# Side-chain replacements in a minibinder against PhoP

A phenylalanine on one of the target's helices is the landmark of this site, with several side chains of the starting binder gathered around its ring. The target is the alkaline phosphatase synthesis transcriptional regulatory protein PhoP from an unclassified Phycisphaerae bacterium, and the binder has 64 residues.

Target sequence: MKRILICDDERHVIEGLRFLLRGPERVIVTAADGVEGQQRFTDQTPDLLITDVMMPRMSGLELVAWVRRQPRLTGLPIVILTAKGQAQDAEAAQNMWGAVVMAKPFDPNQLRERVAAMLEGAPCAAAKSR

Starting binder: SPEYYDFRYWIFFDEEDGIAALLLWRRDKRTGDAELYRVVPIPIVDVAEARRRLLARAEELKRQ

This is the structural model for those sequences.
């Protein structure tokens, strides 16, 4: 059973991601901003975080930084959904935080394939990610 | 309004669950900001018909 946390303040994005990522061995949990996202981590640590960048109260980048400051979460798979024109921020997020970045609008098949691969990340994932 | 927005969409098929969906994105031409504007799921009775219905729905939604 894999727990996916989705943080986005847009209801249609939440609904779309819930639909795309549904499965019998998955639990989808949502948050409308980074502060709710932190609470979801306290409630129960997810197996994967998907977050938008722009959210009220706490941005997705601030949430990712908070997650990565916790030693037990350095290996947590993270997908950041970013707007067009943020390529430099995206490259920096990958390098600094070890997060996968996907630009919006994203291909739903690409998202599903990437999430499946990240959730299936076995002990040999480092060789596969190279 | 079409003069301020571009639209982009995918039609997604999940044949294991028998569901197809239109994911319609809208981008503001002036800022480059994109949002997932609508998600329209339908059952797959026939793949060609599901595709046709979702394409028609996309054109309807673009007019809004």
């Amino acid at each position: 059973m894999k727990r996916i946390l989705i943080c986005d303040d847009e209801r249609h994005v939440i609904e779309g991601l819930r639909f795309l990522l549904r499965g019998p061995e998955r639990v989808i949990v949502t948050a409308a901003d980074g502060v709710e996202g932190q609470q979801r981590f306290t409630d129960q640590t997810p197996d994967l975080l998907i977050t938008d960048v722009m959210m009220p109260r706490m941005s997705g980048l601030e949430l990712v930084a908070w997650v990565r400051r916790q030693p037990r979460l350095t290996g947590l798979p993270i997908v950041i959904l970013t707007a067009k024109g943020q390529a430099q921020d995206a490259e920096a997020a990958q390098n600094m935080w070890g997060a996968v970045v996907m630009a919006k609008p994203f291909d739903p098949n690409q998202l599903r394939e990437r999430v499946a691969a990240m959730l299936e990340g076995a002990p040999c994932a480092a060789a596969k990610s190279r | 309004s079409p003069e301020y927005y571009d639209f982009r969409y995918w039609i997604f098929f999940d044949e294991e669950d028998g569901i197809a969906a239109l994911l319609l994105w809208r981008r503001d031409k002036r800022t480059g900001d994109a949002e997932l504007y609508r998600v329209v799921p339908i059952p797959i009775v026939d793949v060609a018909e599901a595709r046709r219905r979702l394409l028609a729905r996309a054109e309807e939604l673009k007019r809004q």

The binder lays three strands across the target. Besides that phenylalanine, F19, they cover the target's helical H12, V13 and G16, the stretch from K104 to P108, and the arginines R22 and R112.

Every structure and effect described here comes from a prediction model, and nothing has been measured in a lab. Each mutant is compared with the parent sequence, meaning the best design up to that point.

## R8E

R8E is predicted to strengthen binding. Binder position 8, on the first strand, only grazes the target's P105, whether it holds arginine or glutamate. Nearby, binder W10 trades its packing on P105 for a hydrogen bond to the backbone of the target's F106, and binder A34 settles against P105. The benefit may come from this rearrangement, since the glutamate gains no partner of its own. R8E is carried forward.

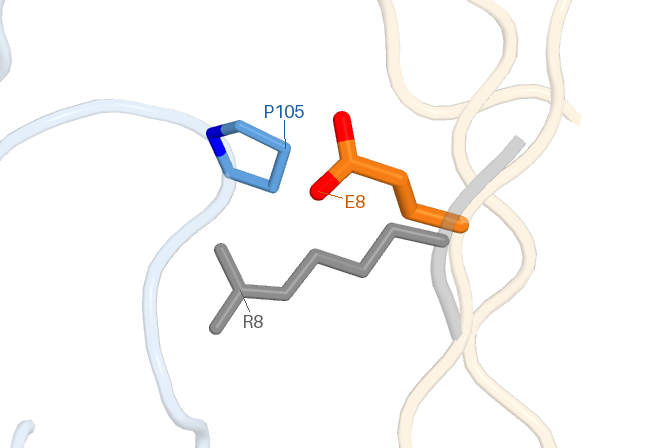
R8E beside the target's P105, with the old side chain in gray, the new one in orange and target residues in blue. In every panel, a dashed line is a polar contact in that particular model; only those that persist from model to model count as bonds in the text.

## W10L and P41I

This mutant is a far poorer predicted binder and has no reliable docked position. In the parent sequence, W10 on the first strand lies against the target's F106, D107 and P108, while P41 on the third rests on the target's F19. Leucine lacks both the broad ring and the hydrogen-bond donor of tryptophan, which may matter, but either replacement could be responsible.

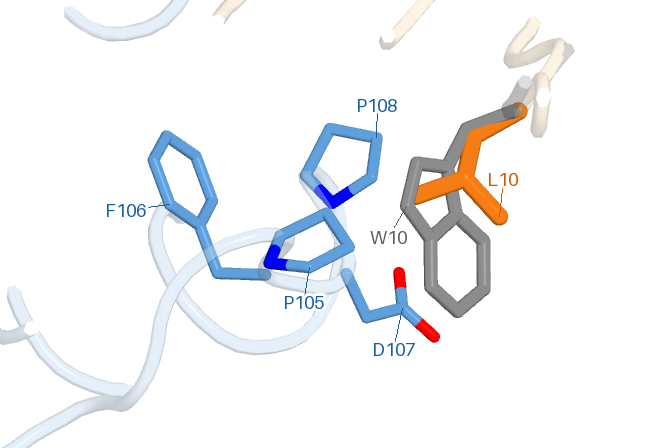
W10L with the target's P105, F106, D107 and P108.

## E8D and L36V

Together, E8D and L36V are predicted to weaken binding greatly, and the model cannot place the binder with confidence. Binder E8 has only a glancing contact with the target's P105, whereas L36, on the third strand, packs against the target's H12 and V13. The shorter valine may fail to reach that helix, although the aspartate cannot be ruled out.

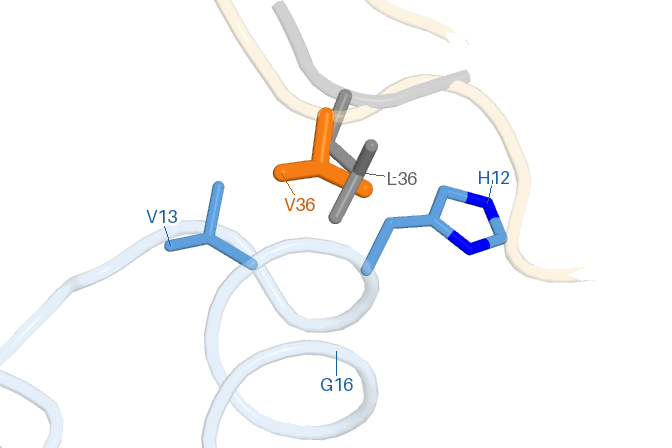
L36V with the target's H12, V13 and G16.

## E35R, L36I, R38Q and V39A

These third-strand replacements give a much poorer predicted binder, with no dependable binding mode. Binder E35 sits near the like-charged E10 of the target, so arginine looks reasonable there. However, the mutant also reshapes L36 against the target's H12 and V13, trims V39 over its G16, and changes R38 at the fringe of H12. Lost packing could outweigh any electrostatic benefit, but the effects cannot be separated.

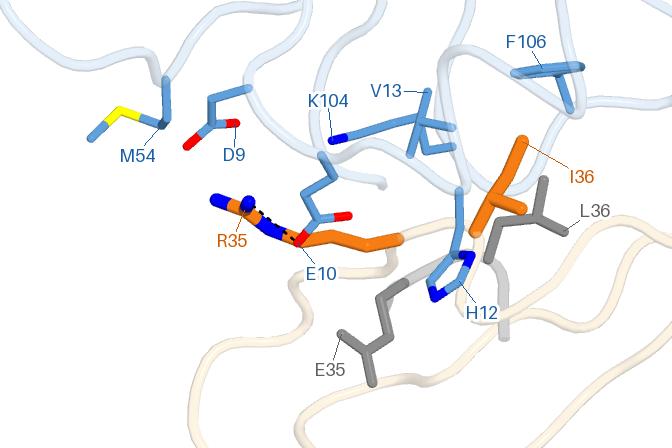
L36I and E35R with target residues including E10, H12 and V13.

## P2L

P2L leaves predicted binding about the same. Position 2 lies in a loop at the binder's N-terminus, and neither residue makes lasting contact with the target. Binder W10 returns to packing on the target's P105 and loses its hydrogen bond to F106, which suggests that this bond is not decisive. The parent sequence keeps its proline.

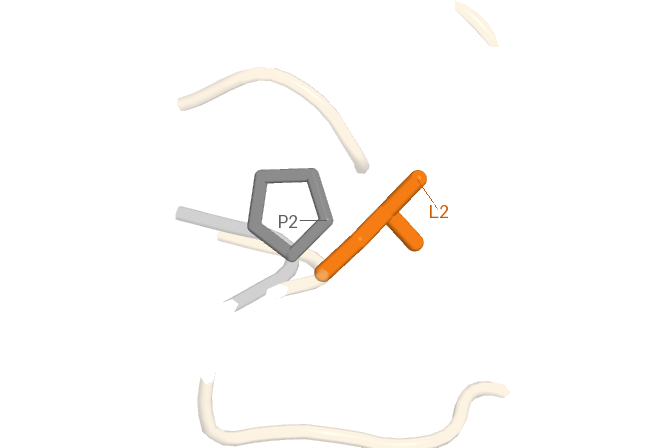
P2L, with no target residue near enough to be drawn.

## D14K and A34I

The mutant carrying D14K and A34I is a better predicted binder. On the first strand, binder D14 forms salt bridges with the target's R22 and R112. Lysine gives these up and brings a positive charge near both arginines, but it packs on the target's F19 and R112 and hydrogen-bonds to the backbone of F19 and R22. Binder E16 now pairs with R112, and binder Y37 makes a backbone hydrogen bond to the target's H12.

On the third strand, A34 touches only the target's P105, while the larger isoleucine also reaches A83 and K104. This wider nonpolar contact is a plausible source of the gain, though neither replacement is tested alone. Both enter the parent sequence.

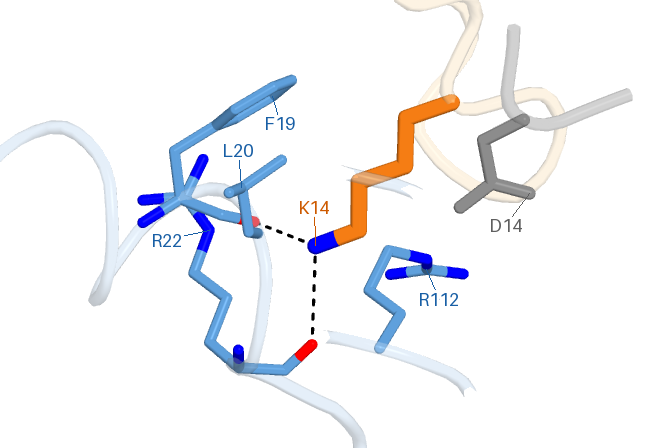
D14K with the target's F19, L20, R22 and R112.

## W25R

W25R is predicted to weaken binding severely, leaving no trustworthy pose. Binder W25, on the second strand, packs against the target's K104, P105 and F106. Arginine is long, but it probably cannot match the rigid indole surface, and it would put a positive charge beside the lysine. As a single replacement, this is direct evidence that the prediction depends on W25.

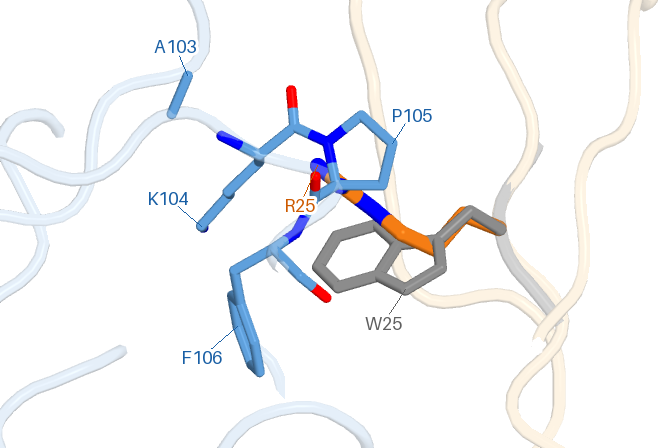
W25R overlaid on the parent pose, with the target's A103, K104, P105 and F106.

## I19L, W25G, I34Q and Y37Q

A far poorer predicted binder results from this set, and its placement is uncertain. Glycine removes the binder's W25 ring from the target's K104 to F106, and glutamine puts a polar group where I34 meets the target's A83, K104 and P105. Binder I19 on the target's F19 also changes, as does Y37, whose bond to the target's H12 uses the backbone. Given W25R, losing the tryptophan may be enough to explain the result.

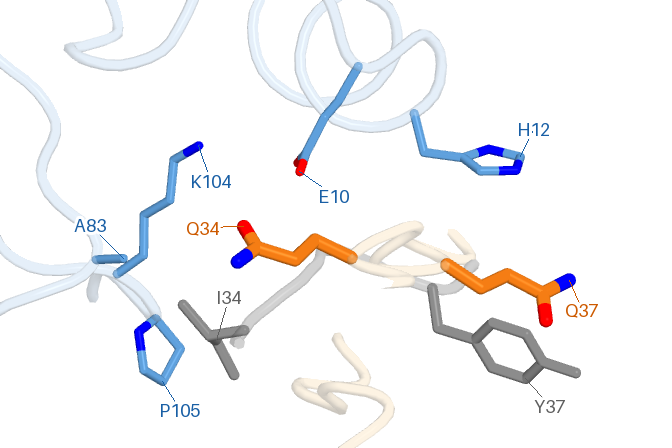
I34Q and Y37Q overlaid on the parent pose, with target residues including H12, A83 and P105.

## F12L

F12L makes a poorer predicted binder. From the first strand, binder F12 spans the target's F19, L20, P108, N109 and R112. Leucine keeps L20, P108 and R112 but no longer reaches F19 or N109. Binder L23 picks up packing on L20, while the backbone bond from binder Y37 to the target's H12 disappears. The aromatic ring appears to bridge the two target helices better than a smaller aliphatic group does.

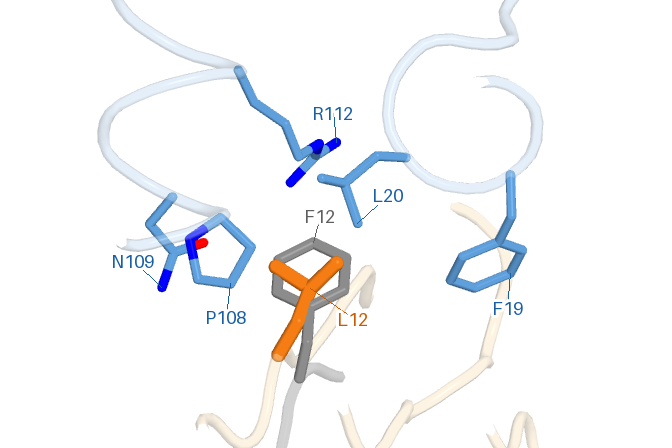
F12L with the target's F19, L20, P108, N109 and R112.

## W10Y

Replacing W10 with tyrosine is predicted to strengthen binding. In this parent sequence the tryptophan packs on the target's F106, D107 and P108. Tyrosine keeps all of these and adds P105, so its single ring may fit more evenly along the proline-flanked stretch. Y10 is retained.

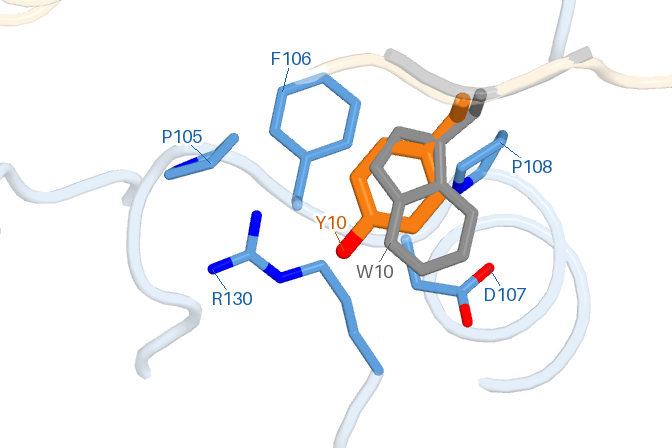
W10Y with target residues including P105, F106, D107 and P108.

## K14D, D28S, E35Q and P41R

This combination is a better predicted binder. Aspartate returns to binder position 14 and restores the salt bridge with the target's R22, giving up the lysine's packing and hydrogen bonds. On the third strand, E35Q removes a negative charge near the target's E10. Binder P41 has no stable contact in this parent sequence, whereas R41 forms a salt bridge with the target's E15 and packs on F19. Binder position 28 makes no lasting contact either way.

Binder E16 loses its pairing with the target's R112, and binder V39 loosens from the target's G16. Better charge matching probably outweighs these losses, but no single replacement can be credited. All four are carried forward.

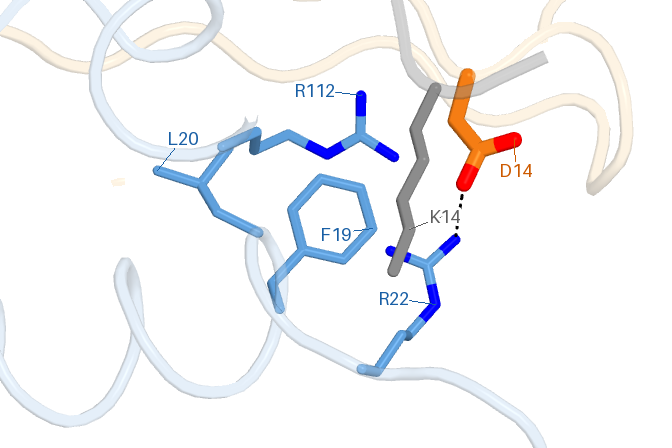
K14D with the target's F19, L20, R22 and R112.

## P2L

On the updated parent sequence, P2L makes no appreciable difference to predicted binding. This loop position still has no persistent contact with the target, so the leucine has nothing to pack against there. It is not adopted.

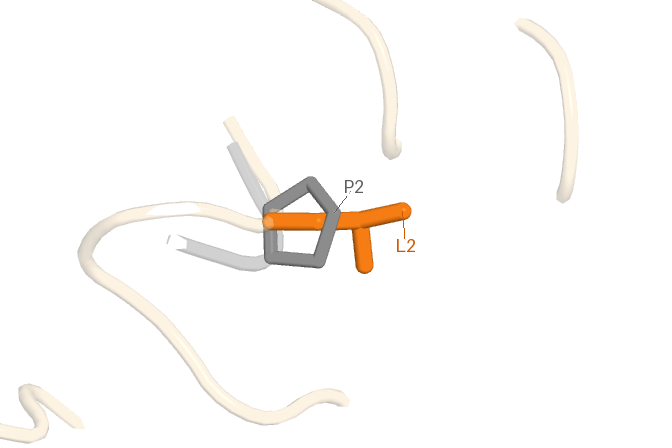
P2L, shown without target residues because none is close enough.

## L23N and L36K

Predicted binding is much weaker with L23N and L36K, and no convincing pose emerges. Binder L23, on the second strand, lightly touches the target's L20, F106 and P108, while L36 packs on its H12 and V13. Both replacements bring polar groups to largely nonpolar surfaces, where shedding water would likely be costly. Their separate contributions are unknown.

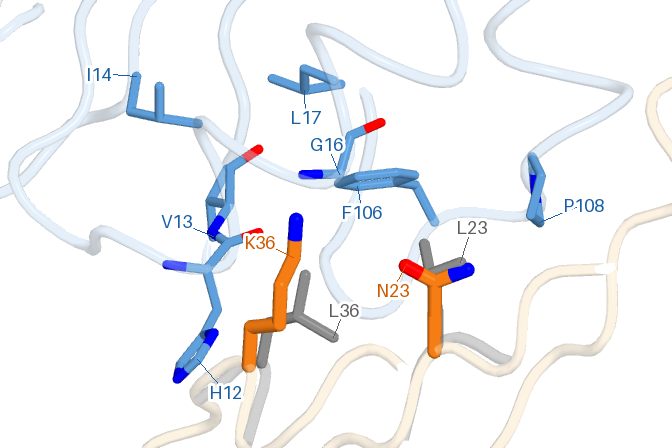
L36K and L23N overlaid on the parent pose, with target residues including H12, V13, F106 and P108.

## Y10H and R41E

This mutant is a far poorer predicted binder, although it still docks. Binder H10 keeps contact with the target's P105, D107 and P108, and exchanges packing on F106 for a hydrogen bond to its backbone. Binder E41 still lies on the target's F19 but loses the salt bridge with E15, which now shares its charge. The smaller ring and the charge reversal may both contribute.

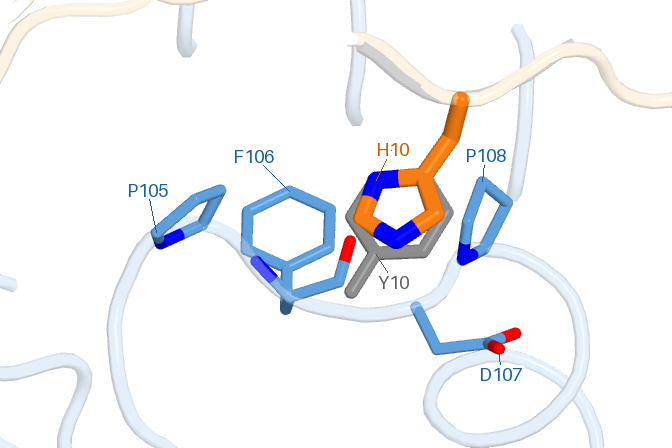
Y10H with the target's P105, F106, D107 and P108.

## Q35V and V39K

Q35V with V39K is predicted to weaken binding sharply, and the model finds no secure placement. Both third-strand residues make only light contacts, Q35 with the target's E10 and V39 with its H12, E15 and G16, so lost contacts alone hardly explain the result. A long lysine may not fit where the strand passes over the target's glycine, but it is not tested separately.

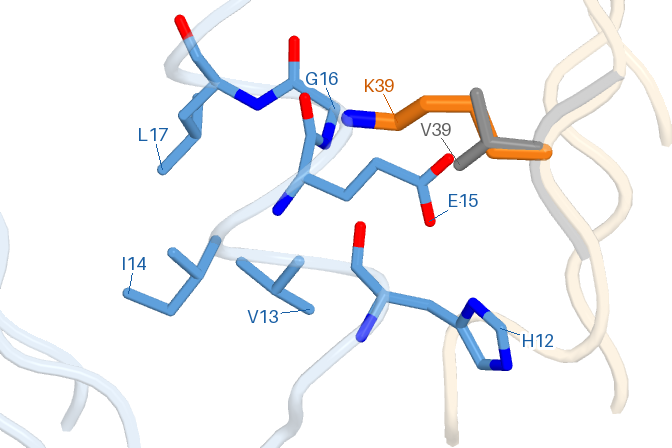
V39K overlaid on the parent pose, with target residues including H12, E15 and G16.

## Y10M

Y10M on its own yields a much poorer predicted binder that cannot be docked reliably. Binder Y10 covers the target from P105 to P108. Methionine is hydrophobic but narrow and flexible, which suggests that this stretch needs a broad, flat ring as well as nonpolar character.

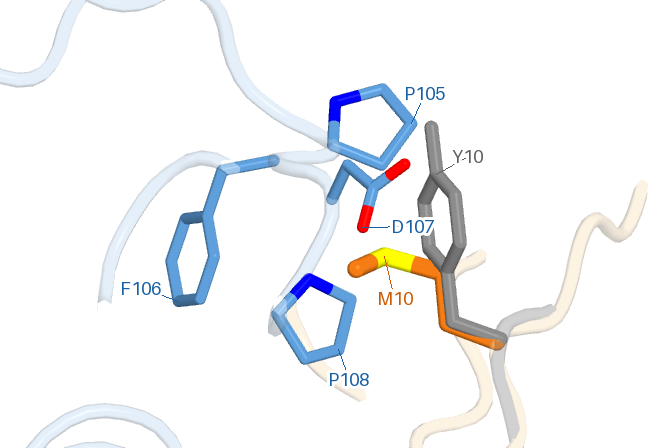
Y10M overlaid on the parent pose, with the target's P105, F106, D107 and P108.

## Y10F, R27E, I34T and L36V

These replacements are predicted to weaken binding greatly, leaving the pose unresolved. Phenylalanine keeps a ring at binder position 10 but drops the hydroxyl. R27E reverses a second-strand charge at the edge of the target's K84, K104 and P105. I34T and L36V shrink the side chains that pack on the target's A83 and P105 and on its H12 and V13, respectively. With so much changed, the result does not show that the hydroxyl is needed.

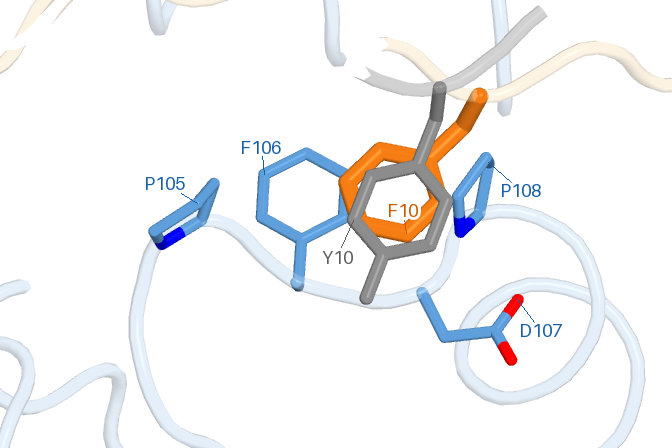
Y10F with the target's P105, F106, D107 and P108.

## Y10L and Y37H

The Y10L and Y37H mutant is a far poorer predicted binder, with no credible docking. Leucine takes the binder's ring away from the target's P105 to P108, as methionine does, and is the likelier cause. Binder Y37 bonds to the target's H12 through its backbone, which histidine could in principle preserve, though a side-chain effect remains possible.

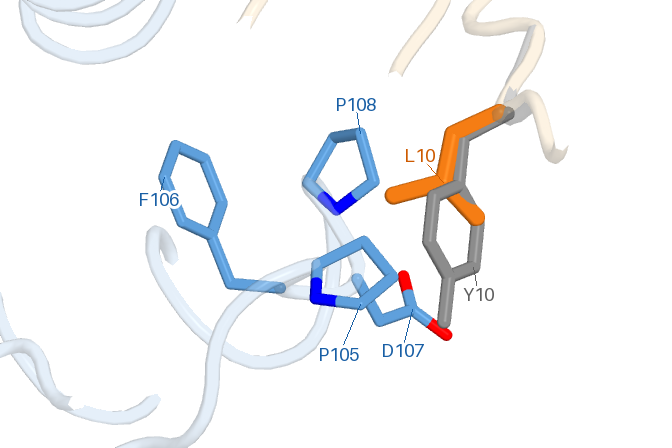
Y10L overlaid on the parent pose, with the target's P105, F106, D107 and P108.

## The resulting design

The best design overall is the mutant made with K14D, D28S, E35Q and P41R. It differs from the start by R8E, W10Y, D28S, A34I, E35Q and P41R. It is a far better predicted binder than the starting design, and its interface is modelled with confidence.

Final binder: SPEYYDFEYYIFFDEEDGIAALLLWRRSKRTGDIQLYRVVRIPIVDVAEARRRLLARAEELKRQ

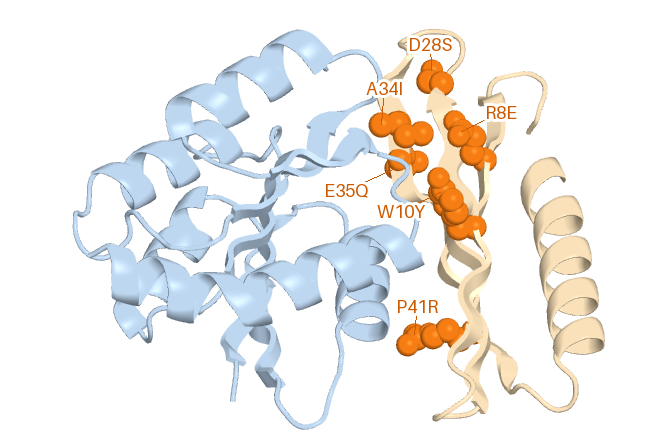
The whole final complex, with the target in pale blue, the binder in pale orange and side chains that differ from the start as orange spheres.

## What the target wants from a binder

The predictions favor an aromatic core, supported by single replacements at binder positions 10, 12 and 25. Position 10 does best with tyrosine along the target's P105 to P108, with tryptophan second. Position 12 prefers phenylalanine to leucine between the target's F19 and P108, and position 25 prefers tryptophan to arginine on the target's K104 to F106.

Around this core, the favored design has nonpolar side chains: binder I34 on the target's A83 and P105, L36 on its H12 and V13, and I19 and A21 on its F19. Binder Y37 adds a backbone hydrogen bond to H12. At the rim, binder D14 and D17 pair with the target's R22, R41 pairs with its E15, and neutral Q35 sits by its E10. Support for these choices comes from modelled contacts and combined replacements, so it is less certain, and lysine is also tolerated at binder position 14. Glutamate is favored over arginine at position 8, while leucine at position 2 brings nothing.

The predictions argue most clearly against removing the binder's core rings. More tentatively, they disfavor changing L36, putting polar residues at 23 or 34, placing lysine at 39, or setting an acid at 41 beside the target's E15.